Researcher: The target is the pyruvate dehydrogenase complex repressor from Hyphomicrobiales: MSEHIERLILEGVLRPGEKLAAERDLAEKLEVSRPTLRTAISQLADRGLLTTSRSGTRVAQFLAPLMDPLAALLAEKPQVVDDYLEFRTSIEAEATGLAALRATEVDQEAIEKCIQRMKIAHKAEDPAEEANADLALHLCIYEASHNVLFLHIMRAIAELLHRDVFYNREHLYLRKGAREHLLSQHIAIAAAIEAQNPREAKKVAAEHIDFTSRTIAEMRRSNERMEASLHRIGRADFLANSN

The starting binder is a nanobody, numbered sequentially rather than by an antibody scheme: DVQLVESGGGLVQAGGSLRVSCAASGRTSSLRSMGWFRQAPGKEREFVAAIILRYDATYYADSVKGRFTISRDSAKNTVYLQMNSLKPEDTAVYYCAATSGYLRYNAYDPSSYYYWGQGTQVTVSS

Folding the sequences together gives this model.
Amino acid sequence: MSEHIERLILEGVLRPGEKLAAERDLAEKLEVSRPTLRTAISQLADRGLLTTSRSGTRVAQFLAPLMDPLAALLAEKPQVVDDYLEFRTSIEAEATGLAALRATEVDQEAIEKCIQRMKIAHKAEDPAEEANADLALHLCIYEASHNVLFLHIMRAIAELLHRDVFYNREHLYLRKGAREHLLSQHIAIAAAIEAQNPREAKKVAAEHIDFTSRTIAEMRRSNERMEASLHRIGRADFLANSN
Amino acid sequence: DVQLVESGGGLVQAGGSLRVSCAASGRTSSLRSMGWFRQAPGKEREFVAAIILRYDATYYADSVKGRFTISRDSAKNTVYLQMNSLKPEDTAVYYCAATSGYLRYNAYDPSSYYYWGQGTQVTVSS
């Protein structure tokens, strides 16, 4: 029984932080006795794959001991943003290429649901929801790659991105002109996966992350130019009283 | 239980243009992909263009990219192939293809398509 639950965690069926069904209901669904399930839960909790509390049993954030110290080290450094996006370009391209080869019918439907969620948020002009739909789409792609290392590592990194460790995701979606292009790129990614064209999928995924990188860099430069202009308006405050 | 009917083929001079169309009837709401393939005498059927209906995403063979445009009218269940700057080597029977299931291979492989039209002849004279 513990090996079966472990495999569900490995394959991404049970996700870090998710609450398991009540013991009675879960034992029924898994067709085992409650004592057998309780033993399996205890064994997995001892190994750090599940956590138990007054509110129930959850899948552990088993990469958090590695990721949380790293997040603290990386926080608020401009170099880290560029390095993250360079890293993500390569990983995203490969994961999307694998998804084009390996996505099942169920994966394709999950990807489409993420695209529809994104379209709804786009039309509603809701940048926070559009950014969340964006993240959900990329997580669906990692699931559709059917590579457990891409899945688990990129879920852990996505948690850092969700907490805005690298950059503010909502601000990206507030930028004039960027929203429309990002939506078209996400649709192109989903379409390449459905067409089962791994070369196109890798290309459009890489182009998407590259566009995100350039947009964030331009946002940073635009803020720097505004600061300089505001200093020039107030220049009299810095000058001797000679004119 | 999907039927495909091509039309619009004919004779055209090199450098000219032609539009072929494919009307789909029957259980068309379940279609996922439609495409155009062509077969010249003595050659195998080759990919020309495809459209992924869910996303209106279009793909082209390298030999026709920039010259041919696939499009659809969802209200009429019709897919078009606009062929510009035609060359004698574009001479072939053009087949419309469709599938309602997942692509068994990929959008460029004729084996992925379950439904086929009868074909329409396109002849490009020099």

Where does it sit?

Modeller: On a helical surface and an adjoining loop. Its CDR2 covers the target's E112, I115 and the stretch from I187 to A195, while CDR3 meets A195, Q196 and N197. Every structure and outcome here is computed, not measured. Each mutant is compared with the reference, the best design so far.

Researcher: Y102, in CDR3, only grazes the target's T104 and E105. How does Y102→N affect binding?

Modeller: It erodes predicted binding, so the start remains the reference. Asparagine just brushes the target's Q196, and the binder's R54 and Y59 rearrange their contacts. A large ring may help seat the loop.

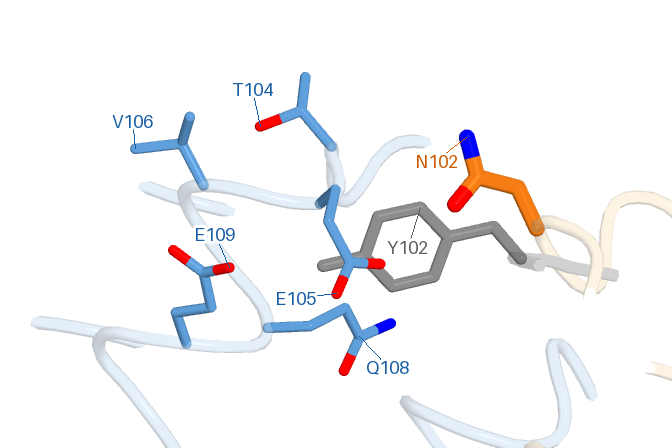
Y102→N near target T104 and E105, with the old side chain gray, the new one orange and target residues blue. In every panel, a dashed line is a polar contact in that particular model; the text goes by what most predictions agree on, which may be fewer bonds.

Researcher: R54 hydrogen-bonds to the target's Q108 backbone and forms salt bridges with E112 and E194. A107 and Y108 hold target A195 and N197, while S100 has no steady contact. Would R54→V, S100→A, A107→V and Y108→L together bind any differently?

Modeller: Yes, far more weakly in the prediction. V54 only packs against E112, V107 keeps its hold, and L108 hardly reaches N197. With four changes at once, none can be singled out.

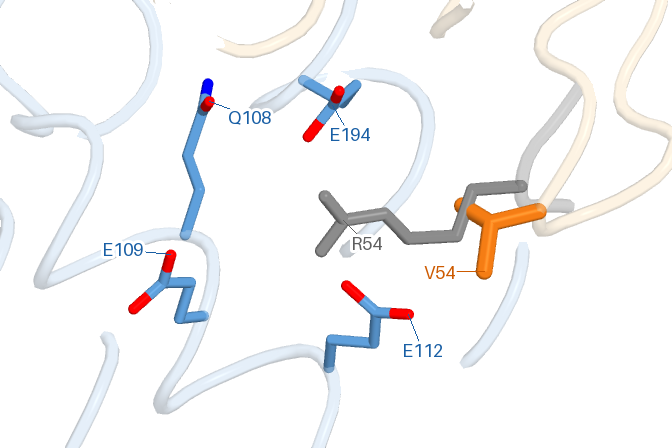
R54→V beside target Q108, E112 and E194.

Researcher: Is R54→V alone, giving up those salt bridges, tolerated without loss of affinity?

Modeller: Yes, and predicted affinity even improves, making this the reference. Valine rests against the target's E112, which gains a salt bridge from binder R32 and a hydrogen bond from Y102. Y102 also packs against target E194. The shorter side chain probably lets its neighbours reach these glutamates. The previous loss therefore involves the other changes.

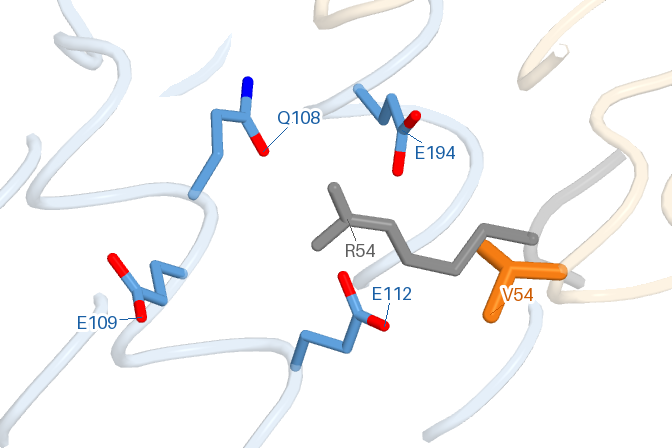
R54→V with target E112 and E194.

Researcher: Y105 hydrogen-bonds through its backbone to the target's Q196, and Y108 lies against N197. What do Y105→F and Y108→R do?

Modeller: They sharply erode predicted binding. The mutant has no reliable docking position, so its contacts cannot show which change is responsible.

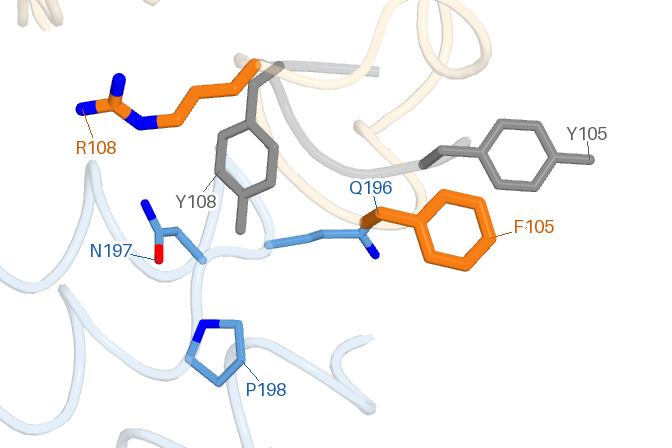
Y105→F and Y108→R by target Q196, N197 and P198.

Researcher: Y55 nestles among the target's I115, I187, A190, A191 and E194. Would Y55→F, with Y105→W at the Q196 contact, alter binding?

Modeller: Yes, it is predicted to be much weaker, again without a dependable pose. The missing hydroxyl or the bulkier tryptophan could be the cause.

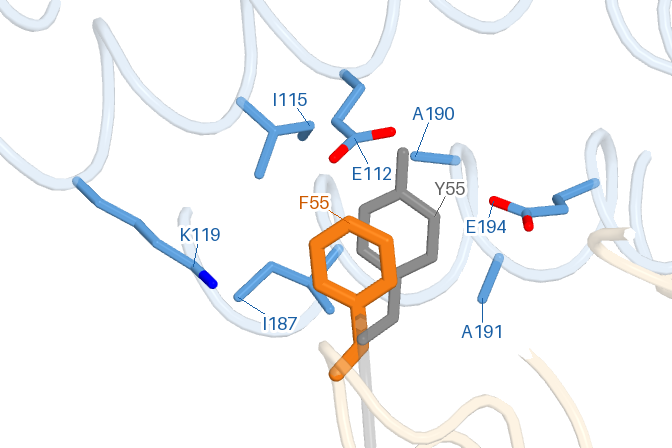
Y55→F laid onto the reference pose, among target I115, I187, A190 and A191.

Researcher: Y59 hydrogen-bonds to the backbone of target A191 and A192, and packs against A191 and A195. Is Y59→P tolerated?

Modeller: Yes, with predicted affinity about unchanged, so the reference stays. Proline makes no lasting contact, which suggests those hydrogen bonds add little overall.

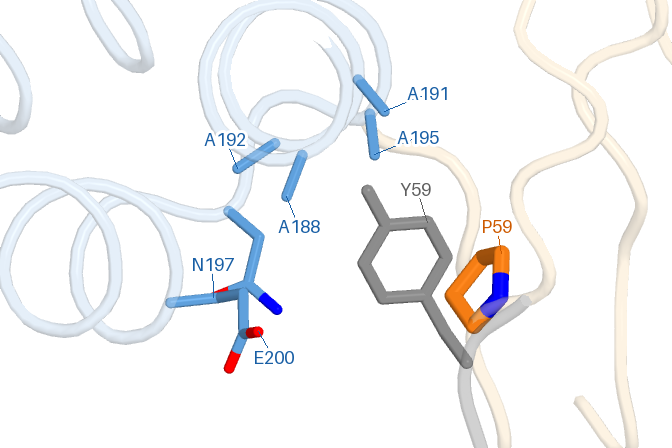
Y59→P near target A191, A192 and A195.

Researcher: I52 presses against the target's E194 and A195. How does I52→S change binding?

Modeller: Predicted binding drops steeply. Serine hydrogen-bonds to E194, but the isoleucine's packing disappears, as does that of binder Y102 on E194 and L103 on A195. A polar bond apparently cannot replace hydrophobic bulk here.

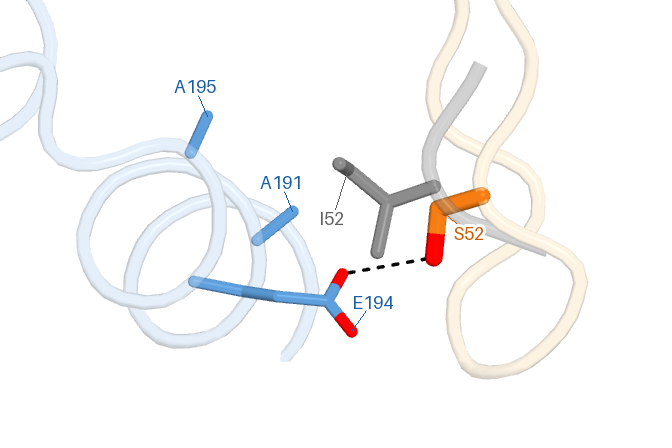
I52→S facing target E194 and A195.

Researcher: Would Y55→G, removing the ring from the target's patch around I115 and I187, make a difference?

Modeller: Yes, modelled binding is far weaker, and no convincing pose emerges. This change stands alone, so the tyrosine looks like an anchor, though glycine may also loosen the loop.

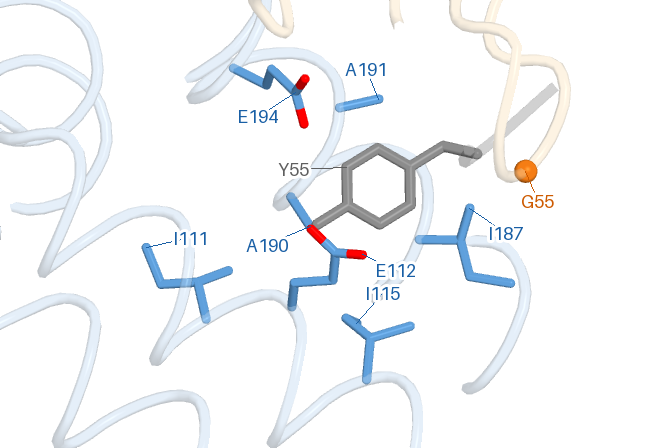
Y55→G laid onto the reference pose, by target I115, I187 and A190.

Researcher: R104 skims the target's Q196, and Y105 bonds to it through the backbone. Are R104→K and Y105→H tolerated together?

Modeller: Yes, predicted affinity even rises, and both enter the reference. Lysine still skims Q196 and histidine keeps the backbone bond. The contacts explain neither the gain nor which change supplies it.

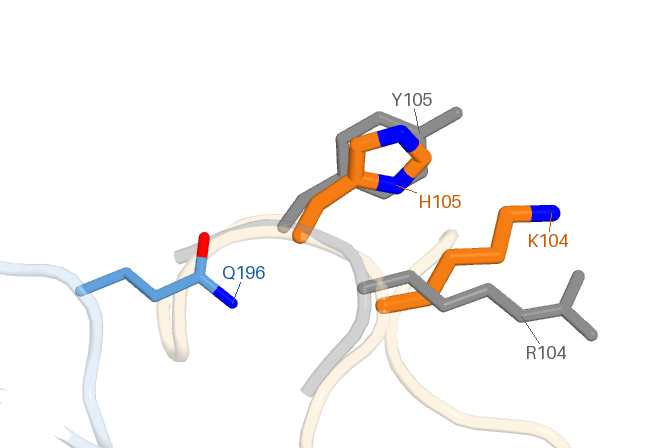
R104→K and Y105→H beside target Q196.

Researcher: N106 packs against the target's Q196. What does N106→V do?

Modeller: It severely weakens predicted binding, leaving the placement uncertain. Asparagine can adopt backbone shapes that branched valine resists, so the CDR3 turn may be disturbed.

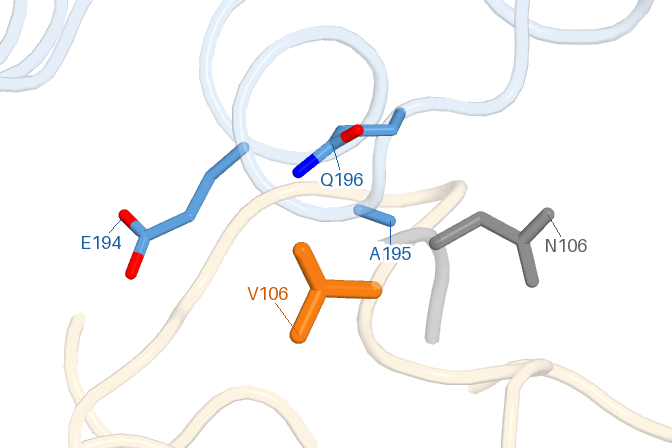
N106→V laid onto the reference pose, near target A195 and Q196.

Researcher: Back to I52, against target E194 and A195. Would I52→V bind any differently?

Modeller: Yes, far more weakly by prediction. Valine scarcely reaches E194, and binder Y102 loses its bond to target E112. New contacts with target K119 and Q196 do not compensate. Together with serine, this suggests that the position needs isoleucine's reach as well as its hydrophobicity.

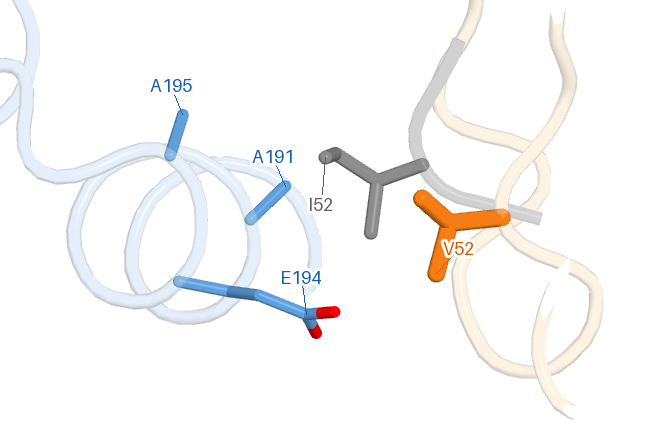
I52→V facing target E194 and A195.

Researcher: Y102 now lies against the target's E105, Q108 and E194 and hydrogen-bonds to E112. Is Y102→F tolerated?

Modeller: Yes, with essentially the same predicted affinity, and the reference is kept. Phenylalanine loses the hydrogen bond but retains the packing and adds target E109. Given the earlier asparagine result, the ring seems to matter more than the hydroxyl.

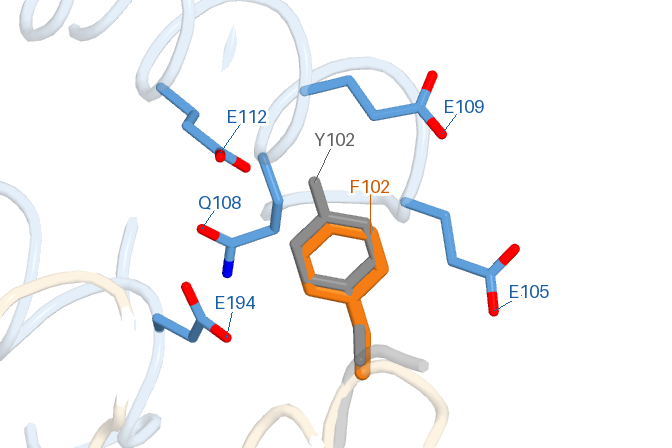
Y102→F among target E105, Q108, E109, E112 and E194.

Researcher: A107 packs against the target's A195 and shares a backbone-to-backbone hydrogen bond with it. How does A107→V alone affect binding?

Modeller: It leaves predicted binding about as is, and is not carried forward. Valine keeps both contacts, although binder Y59 and Y108 each lose one. A main-chain bond plausibly accepts either small side chain.

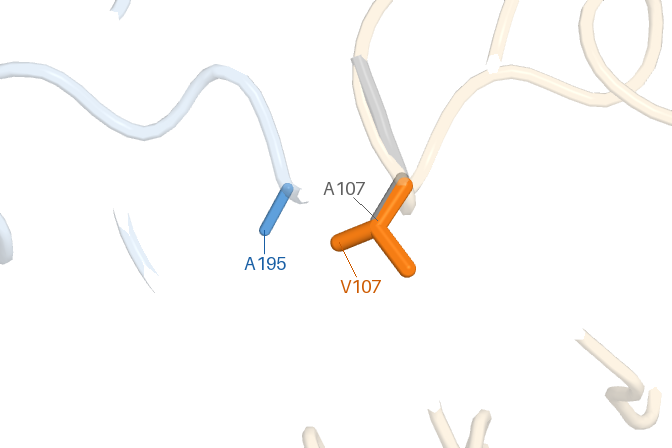
A107→V against target A195.

Researcher: A57 barely reaches the target's A191, Y102 lies by the glutamates, Y108 bonds to and packs against N197, and S111 has no steady contact. Would A57→V, Y102→F, Y108→L and S111→E together shift binding?

Modeller: Yes, it is predicted to be stronger, and all four are kept. V57 packs against A191, F102 adds E109, L108 only brushes N197, and E111 makes no stable contact. Binder N106 gains a bond to the Q196 backbone and packing on N197, Y59 reaches target E200, and H105 loses its Q196 bond. Closer packing may help, but Y102→F was neutral alone and the others are not isolated.

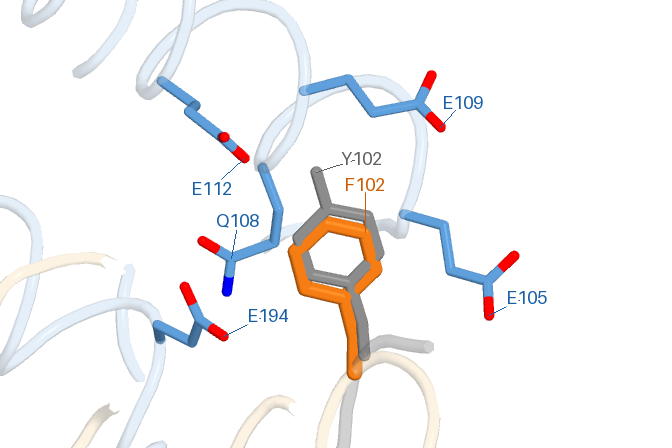
Y102→F with target E105, Q108, E109 and E194.

Researcher: Which design is best overall?

Modeller: That last mutant, predicted to bind far better than the start, with a confidently modelled interface: DVQLVESGGGLVQAGGSLRVSCAASGRTSSLRSMGWFRQAPGKEREFVAAIILVYDVTYYADSVKGRFTISRDSAKNTVYLQMNSLKPEDTAVYYCAATSGFLKHNALDPESYYYWGQGTQVTVSS

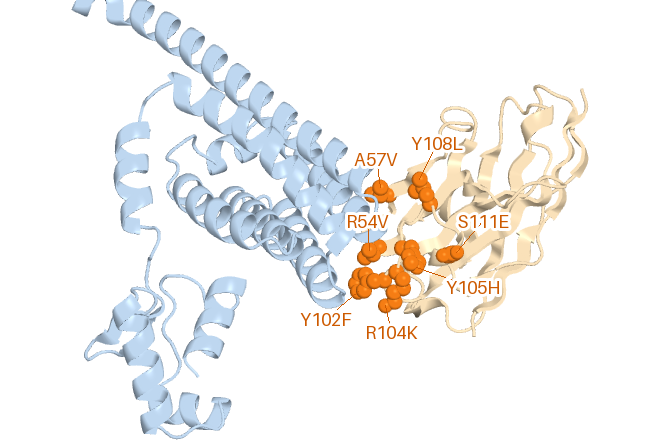
The final complex, with the target pale blue, the binder pale orange and side chains differing from the start as orange spheres.

Researcher: So what does this target want from a binder?

Modeller: The predictions favor close packing on its helices: isoleucine at binder position 52 against E194 and A195, tyrosine at 55 by I115 and I187, and an aromatic ring at 102. Valine suits 54 better than arginine, despite the nearby acids, which R32 and K104 pair with in the final model. At the target's A195 to N197, they favor backbone bonds from binder positions 103 and 107, with asparagine at 106. Positions 59 and 107 allow some variation. Avoid shrinking 52, stripping the ring from 55 or 102, or putting valine at 106, and be wary of phenylalanine or tryptophan at 105, which appear only in weaker double mutants.